# Reading a nanobody interface, swap by swap

The target was a putative transposase helix-turn-helix domain-containing protein, and the binder was a nanobody, numbered sequentially along its chain.

Target: MLLGFKTELHPNNRQKTLLAKHAGVARHAYNWGLWLTRNILDHNSNNSSGKLKFPTSIDLHKLLVAMVKPNNYWYYEVSKTAPQYALRYLSNAWKRCFSKVSAQPKFKKKR

Starting design: EVQLVESGGGVVQPGGSLRLSCVASRIPFGLYFSAWYRQTPGNQRDWLATIDYADSTTYADSVKGRFTVSRDNAKNTVYLQMNSLRPEDTALYYCRDLLLDYWGQGTLVTVSS

The nanobody sat against a largely hydrophobic helical surface and a neighboring loop. Its CDR1 residues Phe29, Tyr32 and Phe33 covered target side chains including Trp35, Ile40, Leu63 and Met67. CDR3 leucines 98 to 100 lay against the target's Trp35, Leu36, His43 and Leu52, while framework Trp47 met the loop. Binder Tyr53 and Arg96 hydrogen-bonded to target Asp59 and Asn47, respectively.

All structures and binding effects here, however plausible, were computed rather than measured. Each design was compared with the best so far, called the parent.

## 1. F29S+Y32F

Against the parent, F29S+Y32F likely tied on binding, and neither swap was kept. In CDR1, Ser29 gave up the packing on target Trp35 and only grazed Met67, while Phe32 preserved the contacts with target Ala66 and Met67. The ring at 29 and hydroxyl at 32 therefore seemed dispensable.

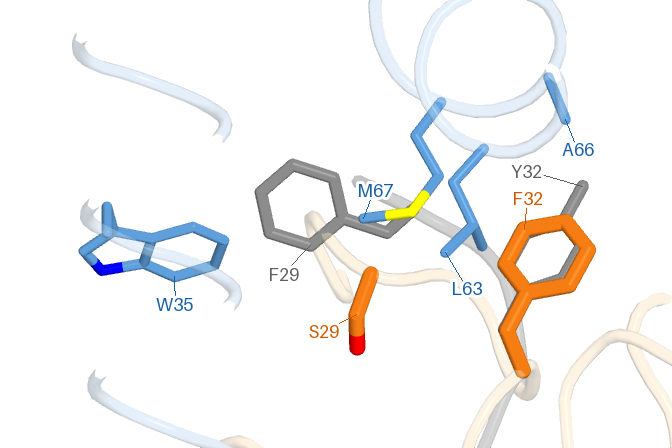
F29S+Y32F beside target Trp35, Ala66 and Met67, with old side chains gray, new ones orange and target residues blue. Here and below, any dashes link polar atoms that lie close in one sampled model; the text goes by what most predictions agree on, which may be fewer bonds.

## 2. T50L+R96H

Given T50L+R96H, the design was expected to fall short of the parent in binding. CDR2's Leu50 packed more fully on target Gly50 and Leu52, but His96 in CDR3 lost the bond to target Asn47. CDR1 also lost packing on target Leu63 and Ala66, perhaps outweighing the local gain.

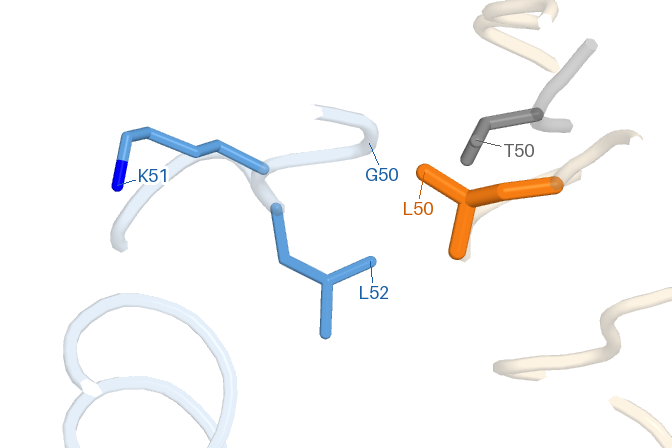
T50L beside target Gly50, Lys51 and Leu52.

## 3. R96F+L99F

The R96F+L99F design's predicted grip was far looser than before. These CDR3 rings replaced the side chains that had bonded to target Asn47 and packed on Trp35 and Leu36. No reliable binding position emerged, leaving the cause unresolved.

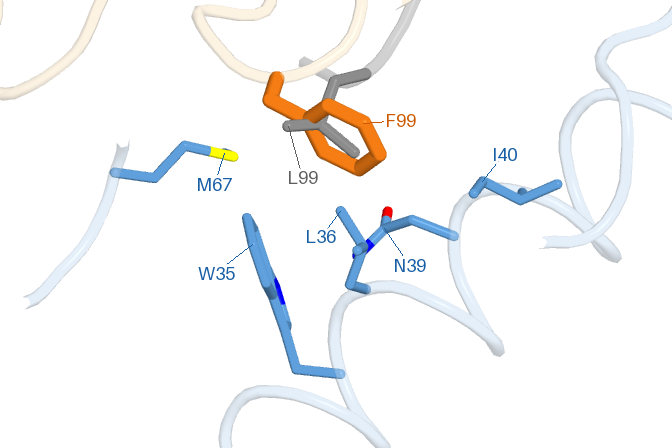
L99F beside target Trp35, Leu36 and Ile40.

## 4. F29L+R96Y

F29L+R96Y showed greatly reduced binding in the model, with no dependable placement on the target. Since binder position 29 had tolerated serine, suspicion fell on position 96, where tyrosine lacked arginine's charge and flexibility.

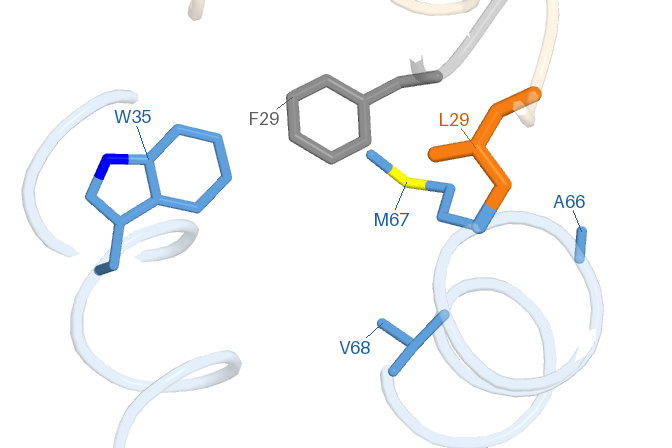
F29L beside target Trp35, Ala66 and Met67.

## 5. F33I+L99M

Predicted affinity for F33I+L99M declined steeply from the parent's, and the binder's orientation became uncertain. CDR1's Phe33 had spanned target Ile40, Leu52 and Leu63, which a shorter, branched isoleucine might struggle to do. The contribution of Met99 in CDR3 could not be separated.

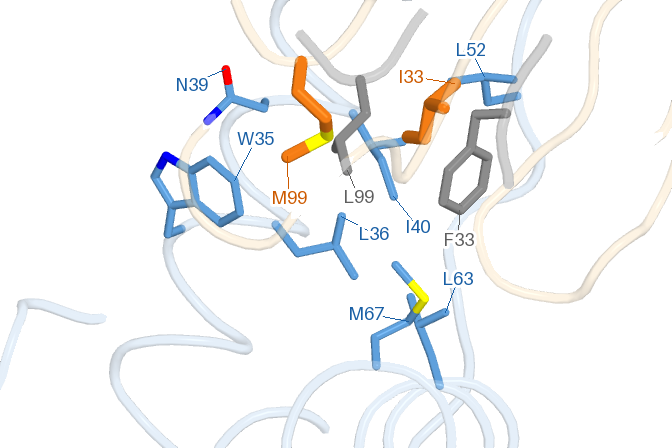
F33I+L99M beside target Leu36, Ile40, Leu52 and Leu63.

## 6. P28K+L98W

Computationally, P28K+L98W bound far less favorably than the parent. Lys28 in CDR1 lost proline's light touch on target Asn71, while Trp98 in CDR3 added target Ile40 to His43 and Leu52. Elsewhere, contacts shifted: binder Tyr53 gained some, but Phe33 left target Leu52 and Leu100 left target Trp35. The bulky indole may have displaced its neighbors.

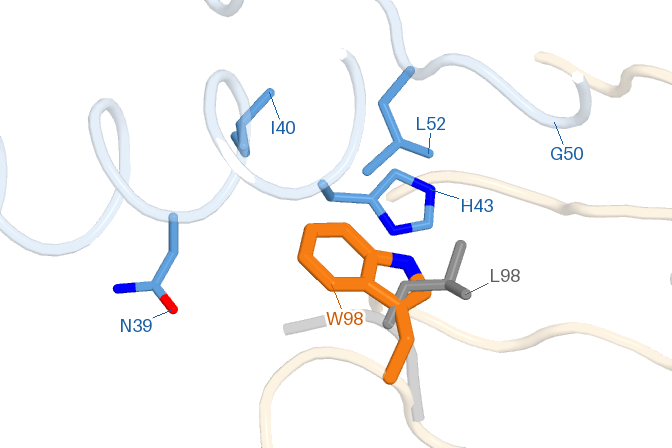
L98W beside target Ile40, His43 and Leu52.

## 7. F29W+Y32D

Against the parent, F29W+Y32D likely lost heavily on binding. The model could not place it with confidence. Binder Tyr32 had rested on target Ala66 and Met67, a nonpolar patch where burying aspartate's charge would be costly, although the larger Trp29 might also have interfered.

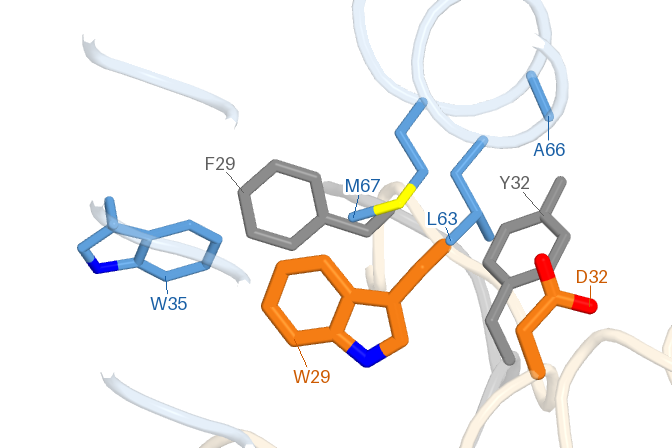
F29W+Y32D beside target Trp35, Ala66 and Met67.

## 8. Y53N+L98D

Given Y53N+L98D, binding was expected to fall far below the parent's, and no convincing complex formed in the model. Binder Tyr53 had packed on target Asp59 and Leu63, and Leu98 on target His43 and Leu52. Small polar replacements probably sacrificed hydrophobic burial at both sites.

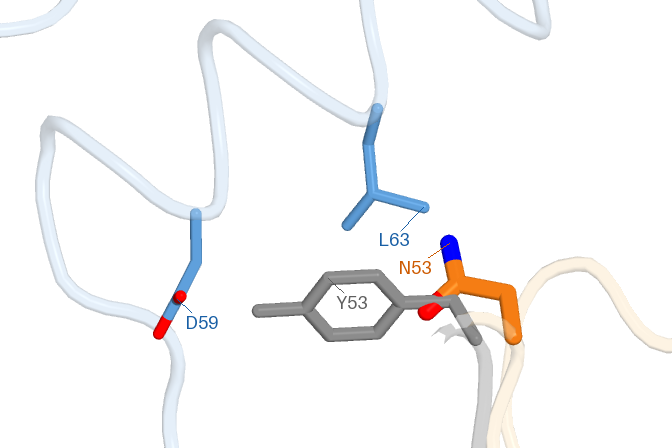
Y53N, laid onto the parent's pose, beside target Asp59 and Leu63.

## 9. F33W+L99Y

The modelled grip of F33W+L99Y was looser than before. Binder Trp33 left target Ile40 but reached Leu36 and Met67, and binder Tyr99 added Met67 packing and a hydrogen bond to target Trp32. Meanwhile, the binder's Arg96 and Leu100 lost their contacts, suggesting that the larger rings disturbed the surrounding fit.

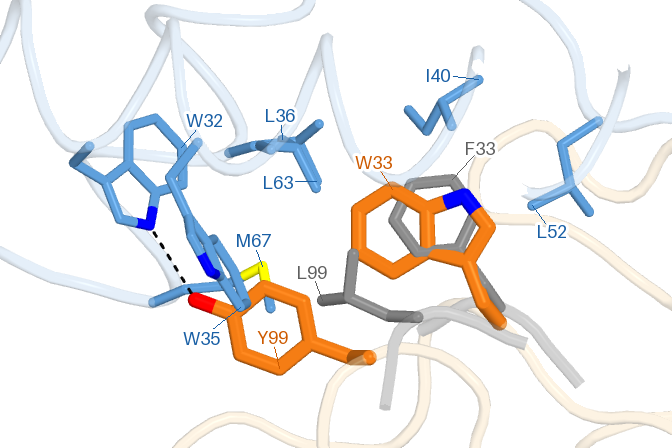
F33W+L99Y beside target Trp32, Leu36 and Met67.

## 10. Y53F+L99M

Y53F+L99M showed improved predicted binding and became the parent. In CDR2, Phe53 gave up the hydrogen bond to target Asp59 but extended its packing to Lys53 and Pro55, and neighboring binder Asp52 bonded to the target's Lys53 backbone. Flexible Met99 lay against target Leu36, Asn39 and Ile40.

Better packing apparently outweighed the losses, which included binder Arg96's hydrogen bond. Met99's presence here also pointed to F33I as the likelier problem in design 5.

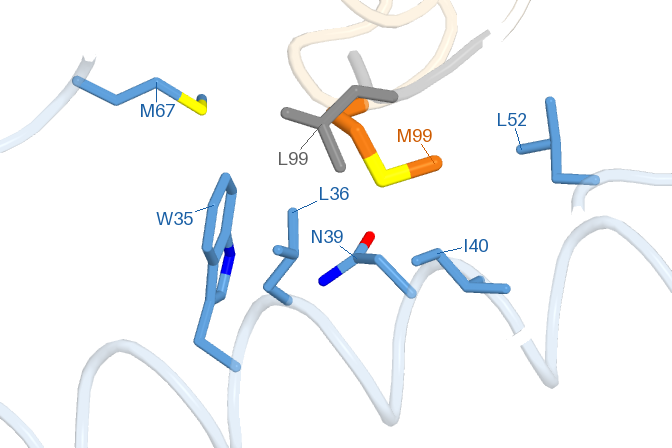
L99M beside target Leu36, Asn39 and Ile40.

## 11. F29M+F33V

Predicted affinity for F29M+F33V dropped sharply from the parent's, with no trustworthy binding position. Binder Phe29 had only brushed the target, whereas Phe33 had packed on target Leu36, Ile40 and Leu52. Valine was probably too small to fill that space.

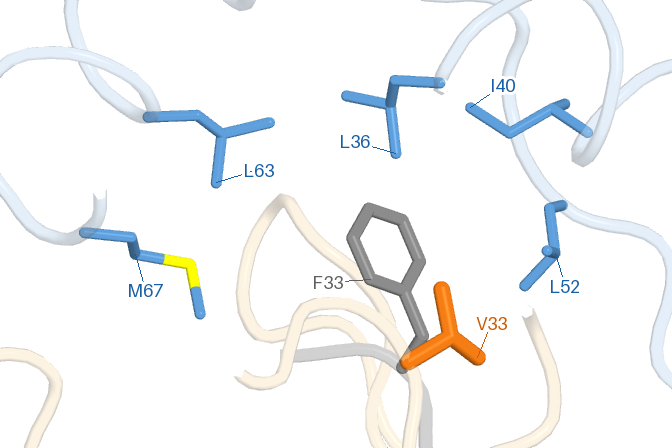
F33V beside target Leu36, Ile40 and Leu52.

## 12. F33Y+D52G

Computationally, F33Y+D52G bound much less favorably than the parent. Binder Tyr33 traded target Leu36 for Leu63, bringing a hydroxyl into nonpolar surroundings. Gly52 lost the bond to the target's Lys53 backbone, and binder Phe53 slipped off target Lys53 and Pro55. Either swap could have been responsible.

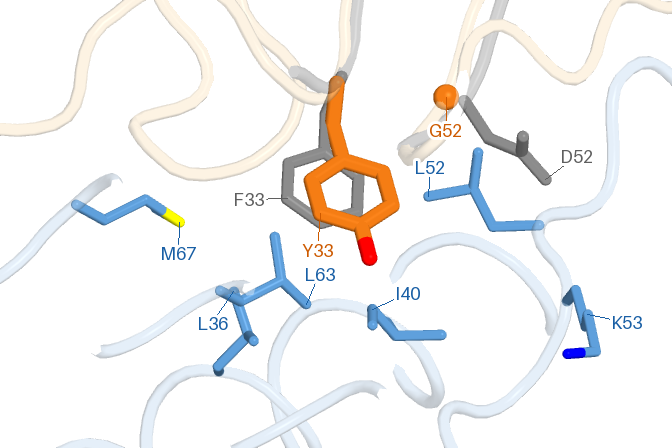
F33Y+D52G beside target Leu36, Leu52, Lys53 and Leu63.

## 13. P28T+T58S

Against the parent, P28T+T58S likely won on binding, and both swaps were carried forward. Thr28 in CDR1 brushed target Ala66 where proline had packed on Asn71, and Ser58 in CDR2 lightly touched target Gly50 and Lys51. These faint contacts did not explain the gain.

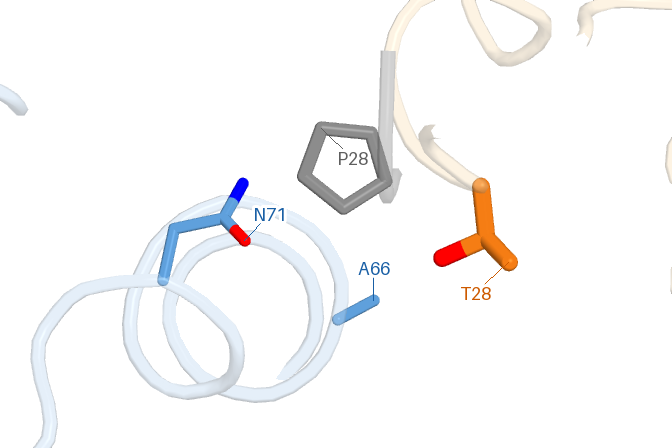
P28T beside target Ala66 and Asn71.

## 14. S34T+L100Y

Given S34T+L100Y, the design was expected to surpass the parent in binding, and it took over that role. CDR1 position 34 had no stable target contact before or after. In CDR3, Tyr100 packed on target Trp35 as leucine had. An aromatic partner may have suited that indole better, though Thr34 could have helped indirectly.

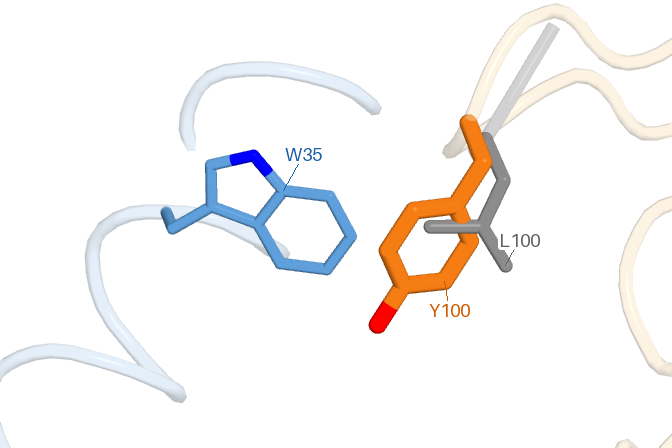
L100Y beside target Trp35.

## 15. Y32I+F53Y

The predicted grip of Y32I+F53Y was much looser than before, and its placement was unreliable. Binder Ile32 removed a ring that had covered target Leu63, Ala66 and Met67. Because earlier parents had accommodated Tyr53, losing that ring seemed the likelier cause.

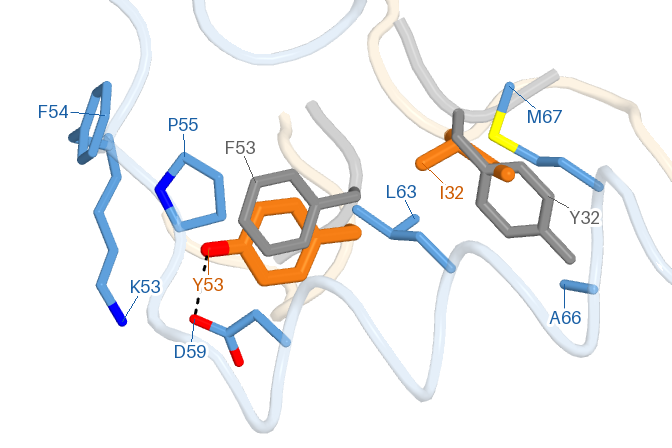
Y32I+F53Y beside target Asp59, Leu63, Ala66 and Met67.

## 16. F33W+F53M

F33W+F53M showed greatly reduced computed binding, without a credible docked arrangement. Tryptophan may have crowded the site around target Leu36 and Ile40, while methionine lacked the flat face that binder Phe53 had laid across target Pro55 and Leu63.

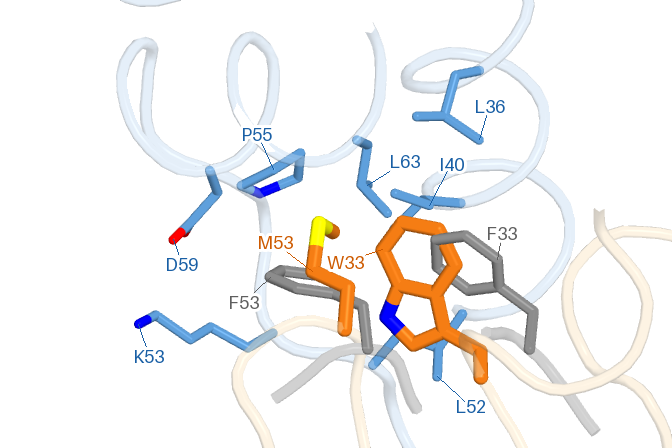
F33W+F53M beside target Leu36, Ile40, Pro55 and Leu63.

## 17. F33M+F53W

Predicted affinity for F33M+F53W fell far below the parent's. Binder Met33 kept target Leu36, Ile40 and Leu52 but lost Met67, and Trp53 lost target Lys53. The hydrogen bonds from binder Thr28 and Asp52 also vanished, suggesting that hydrophobicity could not substitute for shape.

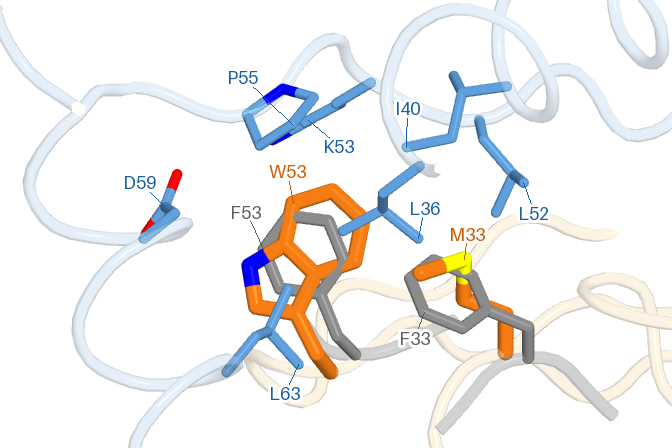
F33M+F53W beside target Ile40, Leu52, Lys53 and Pro55.

## The resulting design

Design 14 was the best overall, carrying P28T+S34T+Y53F+T58S+L99M+L100Y. It had a confidently modelled interface and was predicted to bind far better than the start.

Final design: EVQLVESGGGVVQPGGSLRLSCVASRITFGLYFTAWYRQTPGNQRDWLATIDFADSTSYADSVKGRFTVSRDNAKNTVYLQMNSLRPEDTALYYCRDLMYDYWGQGTLVTVSS

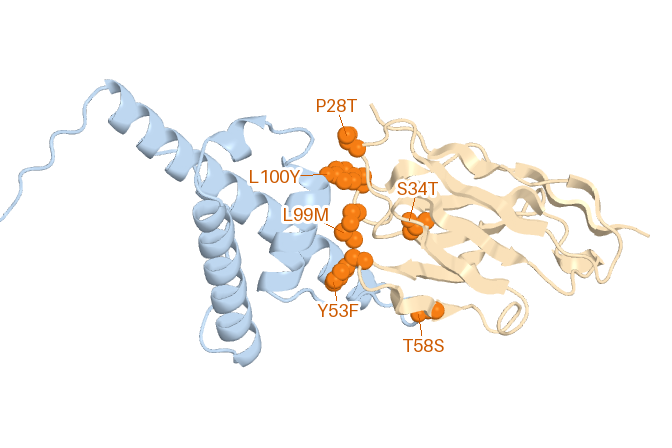
The final complex, with the target pale blue, the binder pale orange and side chains differing from the start as orange spheres.

Swaps always came in pairs, so preferences at single positions remained inferences. The predictions favored a closely fitted hydrophobic center: binder Phe33 against target Leu36, Ile40, Leu52 and Met67, flanked by an aromatic ring at 32 and by Phe53 over target Lys53, Pro55, Asp59 and Leu63. In CDR3, they favored Leu98 against target His43 and Leu52, flexible Met99 along the helix bearing target Leu36 and Ile40, and Tyr100 on target Trp35. At the edges, binder Thr28 and Asp52 supplied hydrogen bonds to target Asn71 and the Lys53 backbone.

The predictions disfavored every design that replaced binder Phe33 or Arg96, although the arginine's hydrogen bond proved dispensable. They also argued against aspartate at binder positions 32 or 98 and bulky rings at 98 or 99, where extra local contacts could come at the expense of the wider fit.